# Minibinder design against a sugar isomerase domain-containing protein

The surface covered by the binder was a largely hydrophobic stretch of a sugar isomerase domain-containing protein from Gammaproteobacteria. It ran along the target's N-terminal helices and across neighbouring strands and loops. The binder was an 85-residue minibinder with three helices, the first of which made most of the starting contacts.

Target sequence: MFEYVEKLQARIATMVSQNEAGIRQAAHWFSEAIVHNKMIHMLGTGHSHMVGLEGFIRAGGLGNINAVLDSTVTTADGVLRSSALEKLPGLAAILWEEQPIAPGDLMVVISNSGRNALPIEWAQLARARGHKVIAITSVAQSAQNPSRHPSGGLVAQIGELSVISVI

Starting binder sequence: FDDDFVNELLFAAYLAVVFELAADRLDEKGIRVVDDGAFGGDGPEEFLFLLIYYLLFLNSDDDSDDYEALELARQFYRNFIERFR

The two are predicted to dock like this:
Amino acid sequence: MFEYVEKLQARIATMVSQNEAGIRQAAHWFSEAIVHNKMIHMLGTGHSHMVGLEGFIRAGGLGNINAVLDSTVTTADGVLRSSALEKLPGLAAILWEEQPIAPGDLMVVISNSGRNALPIEWAQLARARGHKVIAITSVAQSAQNPSRHPSGGLVAQIGELSVISVI
Amino acid sequence: FDDDFVNELLFAAYLAVVFELAADRLDEKGIRVVDDGAFGGDGPEEFLFLLIYYLLFLNSDDDSDDYEALELARQFYRNFIERFR
């Protein structure tokens, strides 16, 4: 067994044990969304874009997942190349208006630090408009880094489930 | 491994477990979750397996390790799921 595989297994086990209640609650919300014919919208930013994209690729398994960044641009590279846009207040509202969001849809925000404008504003809009929000984020990094948004908000503080404490 | 890279894998593992538990809840209600079959697997197992395989493959300097990396990724996924269930 490769040493880094053993270390990774230990980190996954720690993540699962620290987040068991949150994982079970998220699974409940996912299943309820499907039962009630609601969408699950996943916004992944920075390195977390790949997690959101992988969830979208698996959409055939659940059938109701929308990967927001991929669905709002005709060229995915334009948004990804513009990582500076992640820090620009106001972008979330523009992207939101182009999504097929309906009342009762579930929102998932995936961001390691949760400190940039785009994921923060997306989570704020979702909460203000009555959507449940799952924040997949590093609580440790969120605690150590100040918000880059004028509101002082952090994704970990906005989500109803702030779900992963990773190093 | 870079801490940000490890966090990306942990986020993917989180979603894999969430998908599996959600599928279980739907199955109890008689709602079958359809896998598109693109990766030859049944939901979260194939998701995490492919992610681990991809990560192991990208970090190898030796192309001859493909079958070993695949087997390690599958073994890791099965051990992970067994501990959670």
């Amino acid at each position: 067994m490769f040493e880094y595989v053993e270390k990774l297994q230990a980190r996954i086990a720690t993540m699962v044990s620290q987040n068991e209640a949150g994982i079970r609650q998220a699974a409940h919300w996912f299943s309820e969304a499907i039962v009630h014919n609601k969408m699950i919208h996943m916004l992944g930013t920075g390195h977390s874009h790949m997690v959101g994209l992988e969830g979208f690729i698996r959409a055939g398994g659940l059938g109701n997942i929308n990967a927001v960044l991929d669905s709002t641009v005709t060229t995915a590279d334009g948004v990804l190349r513009s990582s500076a846009l992640e820090k620009l207040p106001g972008l979330a509202a523009i992207l939101w208006e182009e999504q097929p969001i309906a009342p009762g849809d579930l929102m998932v925000v995936i961001s390691n630090s949760g400190r940039n404008a785009l994921p923060i504003e997306w989570a704020q809009l979702a909460r203000a408009r009555g959507h449940k929000v799952i924040a997949i984020t590093s609580v440790a990094q969120s605690a150590q880094n100040p918000s880059r948004h004028p509101s002082g908000g952090l994704v970990a503080q906005i989500g109803e489930l702030s779900v992963i404490s990773v190093i | 491994f870079d801490d940000d890279f490890v966090n990306e894998l942990l986020f993917a593992a989180y979603l894999a477990v969430v998908f599996e538990l959600a599928a279980d809840r739907l199955d109890e209600k008689g709602i079958r979750v359809v896998d598109d079959g693109a990766f030859g697997g049944d939901g979260p197992e194939e998701f995490l397996f492919l992610l681990i395989y991809y990560l192991l493959f990208l970090n190898s300097d030796d192309d001859s390790d493909d079958y070993e990396a695949l087997e390690l990724a599958r073994q890791f996924y099965r051990n992970f799921i067994e501990r959670f269930r």

All structures and shifts in binding described here were computed, and none was measured. Each trial made one or two changes to the template, meaning the best binder design up to that point.

Trial 1. Leu9→Ala + Phe11→Arg versus the starting template: predicted binding was worse. Binder Phe11 on helix 1 had sat among target Val51, Ile110, Asn112, Ile136, Thr137 and Ile164. Arginine reached only Ile136 and Asn112, hydrogen bonding to the latter, while binder Asp4 lost its hydrogen bonds to target Asn112 and Gln141. Alanine at position 9 still touched target Leu8. A charge in a mostly nonpolar pocket was the likelier cost, although the two changes were not separated.

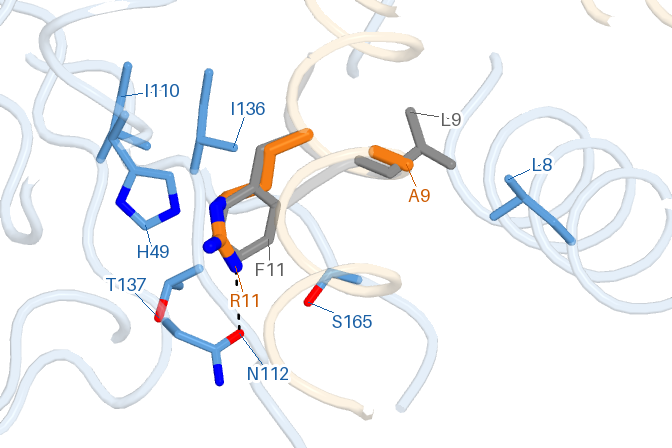
Phe11→Arg and Leu9→Ala, with old side chains in gray, new ones in orange, and target residues including Leu8, Ile110, Asn112 and Ile136 in blue. Here and below, any dashes link polar atoms that lie close in one sampled model; the text goes by what most predictions agree on, which may be fewer bonds.

Trial 2. The predicted affinity of the Tyr14→Ser + Leu72→Val variant came out behind that of the template. Binder Tyr14 on helix 1 had lain against target Met15, Ile23, Ile136, Val163 and Ile164 and hydrogen bonded to the backbone of Gly22. Serine kept only Met15. On helix 3, position 72 traded a glancing contact with target Met1 for packing against Val5, and binder Phe47 gained target Gly55. These gains probably could not make up for the missing aromatic ring.

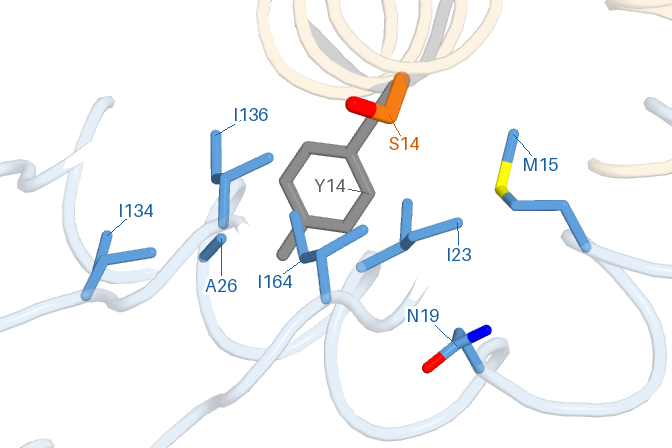
Tyr14→Ser, shown with target Met15, Ile23, Ile136 and Ile164.

Trial 3. Leu21→Gly + Phe47→Asp probably left the binder holding the target less tightly than the template did, according to the prediction. Binder Leu21 had only grazed target Ile23, Arg24 and Ala27, and binder Phe47 had only brushed target Arg58. The variant could not be placed reliably, so its contacts offered no explanation. Glycine may have destabilized helix 1, or aspartate may have removed hydrophobic support from helix 2.

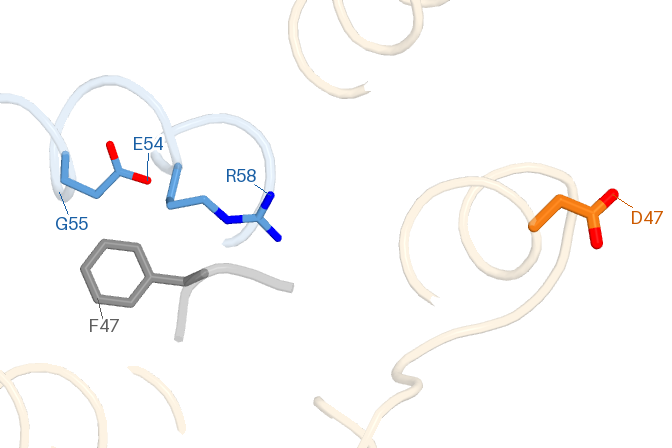
Phe47→Asp near target Glu54, Gly55 and Arg58, with the variant laid onto the earlier design's pose.

Trial 4. Given Ala73→Phe, the variant was expected to surpass the template in binding the target. The alanine on helix 3 had made no steady contact, whereas phenylalanine reached Leu8, Gln9 and Ile12 on the target's first helix. Binder Pro44 and Phe47 also picked up target Ala59 and Gly55, respectively, though binder Tyr14 and Phe19 lost some contacts. The ring appeared to cover nonpolar surface that a methyl group could not reach. This variant became the template.

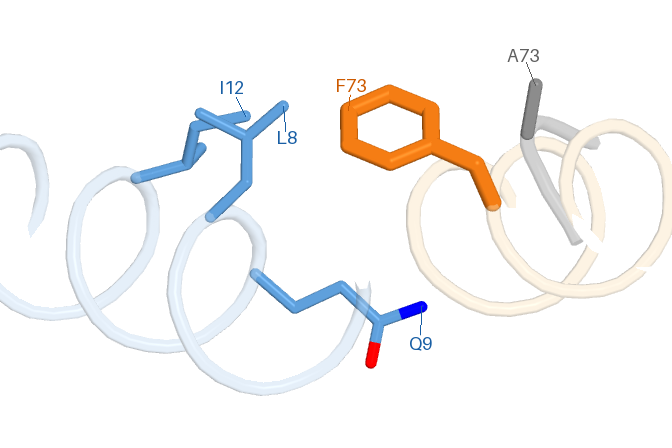
Ala73→Phe beside target Leu8, Gln9 and Ile12, with the earlier binder laid onto the variant's pose.

Trial 5. All told, the Val17→Arg + Lys29→Arg variant was predicted to bind more weakly than the template. Both changes lay on helix 1. Binder Arg17 still touched target Ile23, and binder Arg29 kept the lysine's salt bridge to target Glu32 while adding contact with Val35. The pose shifted, however: among other rearrangements, binder Leu15 moved from target Phe56 to Val51, and binder Phe73 lost target Gln9. A long, charged side chain beside an isoleucine may have caused the shift, but this trial could not assign it to either change.

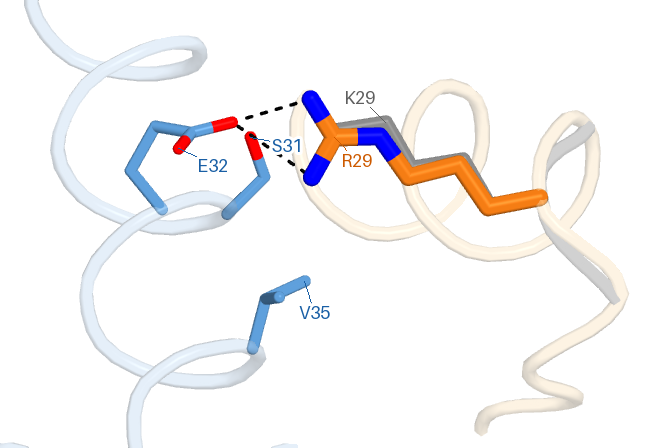
Lys29→Arg, shown with target Ser31, Glu32 and Val35.

Trial 6. Next came Arg25→Glu, which tended to leave predicted binding at the template's level. Both side chains rested against target His28 and Ser31 from helix 1. Glutamate added a hydrogen bond to His28 but also brought its negative charge close to target Glu32, and the two effects may have cancelled. The template kept Arg25.

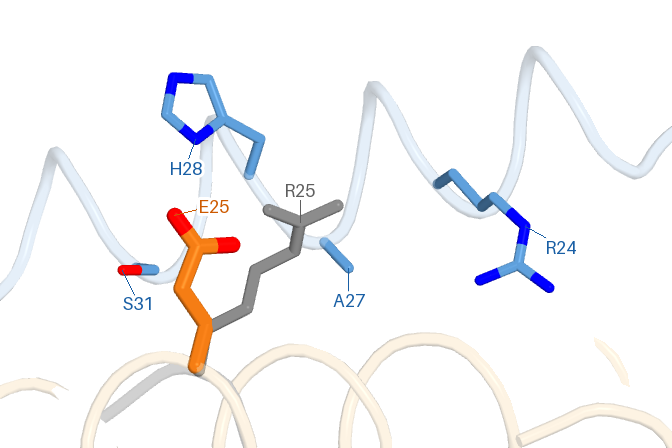
Arg25→Glu beside target Arg24, Ala27, His28 and Ser31.

Trial 7. Phe80→Leu versus the template: predicted binding was better. On helix 3, phenylalanine had touched target Ala13 and Val16, and leucine kept only Val16. Elsewhere, binder Phe76 took up target Ala13, binder Phe1 reached target Leu8, and binder Leu21 settled against target Ala27, while contacts with target Val51, Ala59 and Gly61 were lost. The smaller side chain may have let its neighbours seat better, since its own contacts did not explain the gain. The change was carried forward.

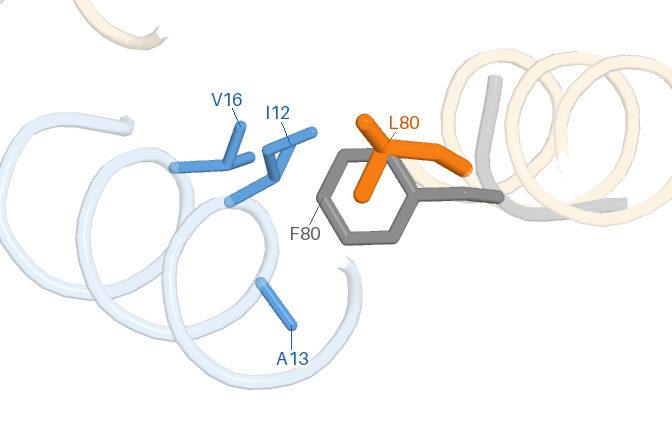
Phe80→Leu, shown with target Ile12, Ala13 and Val16.

Trial 8. Set against the template, the computed affinity of the Lys29→Arg + Asp42→Asn variant came out ahead. Binder Arg29 again preserved the salt bridge to target Glu32 and added packing against Val35. Position 42, in a binder loop, lost its negative charge and went from skimming target Ala59 to skimming Gly60. Either change could have helped, and both entered the template. The result also pointed to Val17→Arg as the likelier problem in trial 5.

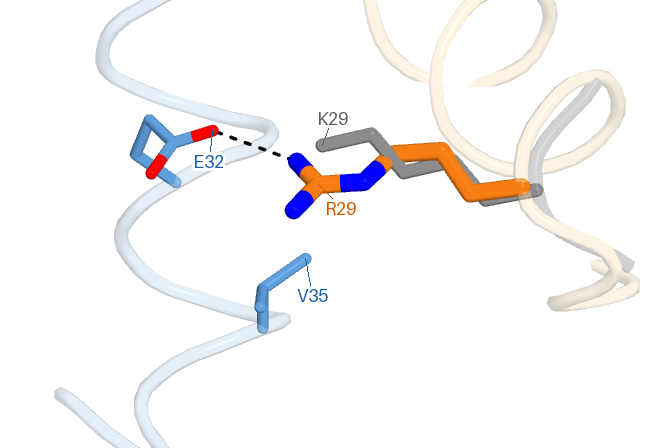
Lys29→Arg beside target Glu32 and Val35.

Trial 9. As modelled, Leu55→Phe + Phe84→Leu probably left the binder gripping the target more tightly than the template did. On helix 2, Phe55 retained the leucine's contact with target Leu8 and added Tyr4. At the end of helix 3, Leu84 gave up packing against target Ile23 and Arg24 but kept Val16, Glu20 and a backbone hydrogen bond to Arg24. Binder Leu10, Leu56 and Leu72 gained target Val166, Tyr4 and Met1, respectively. Fuller coverage of the target's N-terminal end was a plausible reason, though neither change was tested alone. Both were kept.

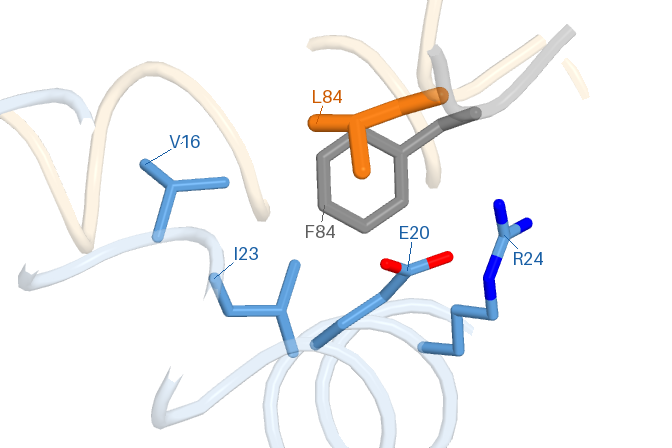
Phe84→Leu, shown with target Val16, Glu20, Ile23 and Arg24.

Trial 10. With Glu8→Asp, the variant was expected to roughly equal the template in binding. Binder Glu8 on helix 1 had hydrogen bonded to both the side chain and the backbone of target Ser48. The shorter aspartate bonded to target His47 and Ser48 and touched Val51. This polar site seemed to accept either acid, and the template kept Glu8.

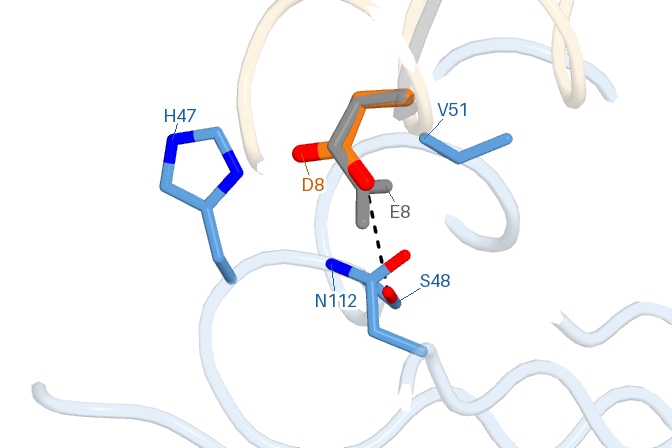
Glu8→Asp among target His47, Ser48, Val51 and Asn112.

Trial 11. Overall, the Leu10→Phe + Glu46→Ser variant was computed to bind more weakly than the template. On helix 1, Phe10 kept the leucine's contacts with target Arg11, Ile12 and Val166 and added Met15. On helix 2, Ser46 hydrogen bonded to target Arg58, where glutamate had made no lasting contact. Binder Pro44 lost target Phe56, but the contacts as a whole did not explain the decline. The ring may have crowded its site, or removing the acid may have weakened a longer-range attraction to target Arg58.

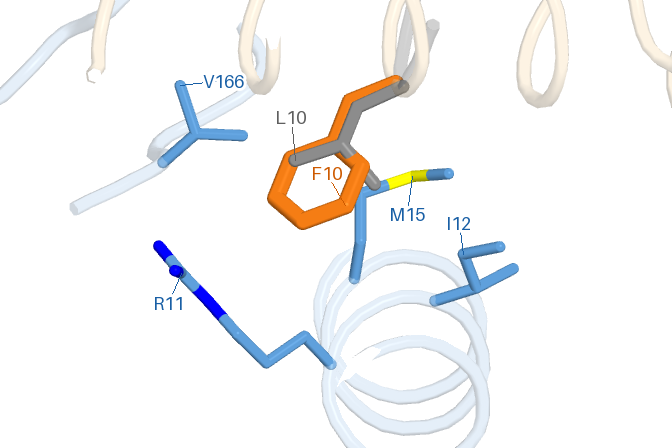
Leu10→Phe, shown with target Arg11, Ile12, Met15 and Val166.

Trial 12. The next change was Leu26→Glu, which made predicted binding far worse than the template's. Binder Leu26, late in helix 1, had rested against target Ser31 and Ile34. With glutamate there, no dependable binding pose emerged. Because this change came alone, it showed that the position was sensitive, presumably because a carboxylate is costly to bury against an isoleucine.

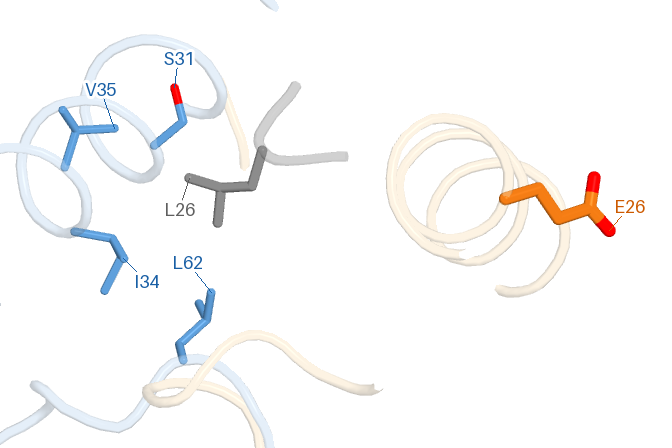
Leu26→Glu near target Ser31, Ile34, Val35 and Leu62, with the variant laid onto the earlier design's pose.

Trial 13. Leu10→Ala + Ala22→Gly versus the template: predicted binding was far worse. Binder Leu10 had bridged target Arg11, Ile12 and Val166, and binder Ala22 had fitted against target Ala27. The variant's placement was too uncertain to yield contacts. Both changes removed nonpolar surface from helix 1, and glycine also tends to loosen helices, so either or both could have been responsible.

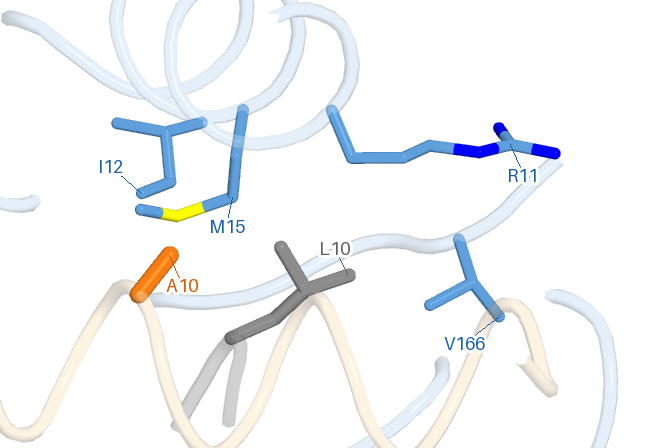
Leu10→Ala, shown with target Arg11, Ile12, Met15 and Val166.

Trial 14. The modelled affinity of the Ala13→Val + Leu84→Arg variant came out far behind that of the template. On helix 1, Val13 pressed against target Ile12 and Met15, which alanine had scarcely reached. Binder Arg84 kept target Val16 and the backbone hydrogen bond to Arg24, and formed a salt bridge with Glu20. These apparent gains did not account for so large a drop. Binder Leu9 lost target Ile12, however, and binder Asn7 and Leu10 lost target Val166. Valine, which is branched and less suited to helices, may have displaced helix 1, though a cost from the arginine could not be excluded.

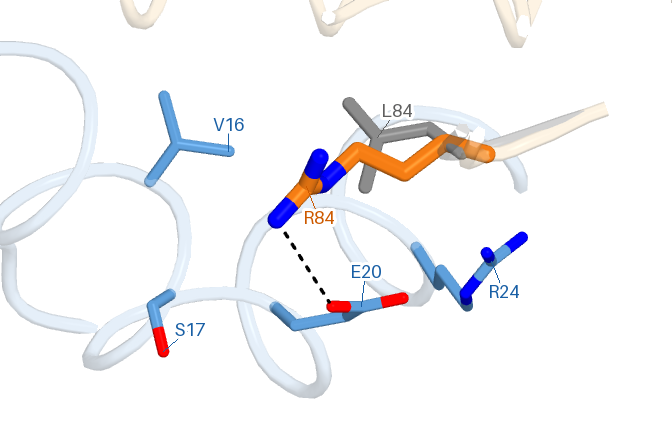
Leu84→Arg beside target Val16, Ser17, Glu20 and Arg24.

Trial 15. By prediction, Val6→Ile probably left the binder holding the target about as tightly as the template did. Both side chains, early in helix 1, made only marginal contact with target Leu8 and Arg11. Binder Phe11 lost target Ile164 and binder Val17 lost target Ile23, without evident cost. The extra carbon seemed to find little to cover at this edge of the interface, and the change was not kept.

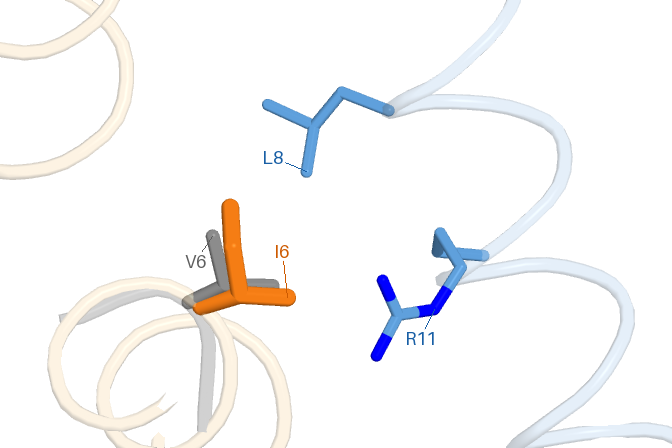
Val6→Ile near target Leu8 and Arg11.

The best design overall was the one from trial 9, carrying Lys29→Arg + Asp42→Asn + Leu55→Phe + Ala73→Phe + Phe80→Leu + Phe84→Leu. It was predicted to bind far better than the starting design, and its interface was modelled with confidence.

Final binder sequence: FDDDFVNELLFAAYLAVVFELAADRLDERGIRVVDDGAFGGNGPEEFLFLLIYYFLFLNSDDDSDDYEALELFRQFYRNLIERLR

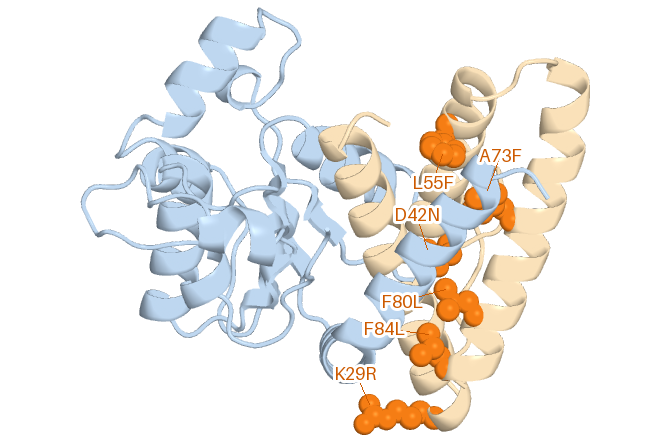
The whole final complex, with the target in pale blue, the binder in pale orange, and side chains that differ from the start as orange spheres.

Against this target, the predictions favored a binder with a continuous hydrophobic face on helix 1. It held aromatic Phe11 against target Ile110, Ile136 and Ile164, and Tyr14 against target Met15 and Ile23. Binder Leu10 met target Ile12 and Val166, and binder Leu26 met target Ile34. Binder Leu15, Val18 and Phe19 completed this face but were never varied. At the polar margins, either acid served at binder position 8 near target Ser48, position 25 accepted either charge, and a basic residue at 29 paired with target Glu32.

The predictions also favored covering the target's first helix from binder helices 2 and 3, with phenylalanine at 73 and leucine at 80 each supported by a single change. Binder Phe55 with Leu84, and Arg29 with Asn42, were supported only as pairs. The clearest thing to avoid was an acid at binder position 26. Paired changes also argued, less directly, against arginine at 11, 17 or 84, aspartate at 47, glycine within helix 1, small residues at 10 or 14, and extra bulk at 10 or 13. Added contacts alone did not ensure better predicted binding, and matching each side chain's size and polarity to its site appeared to matter more.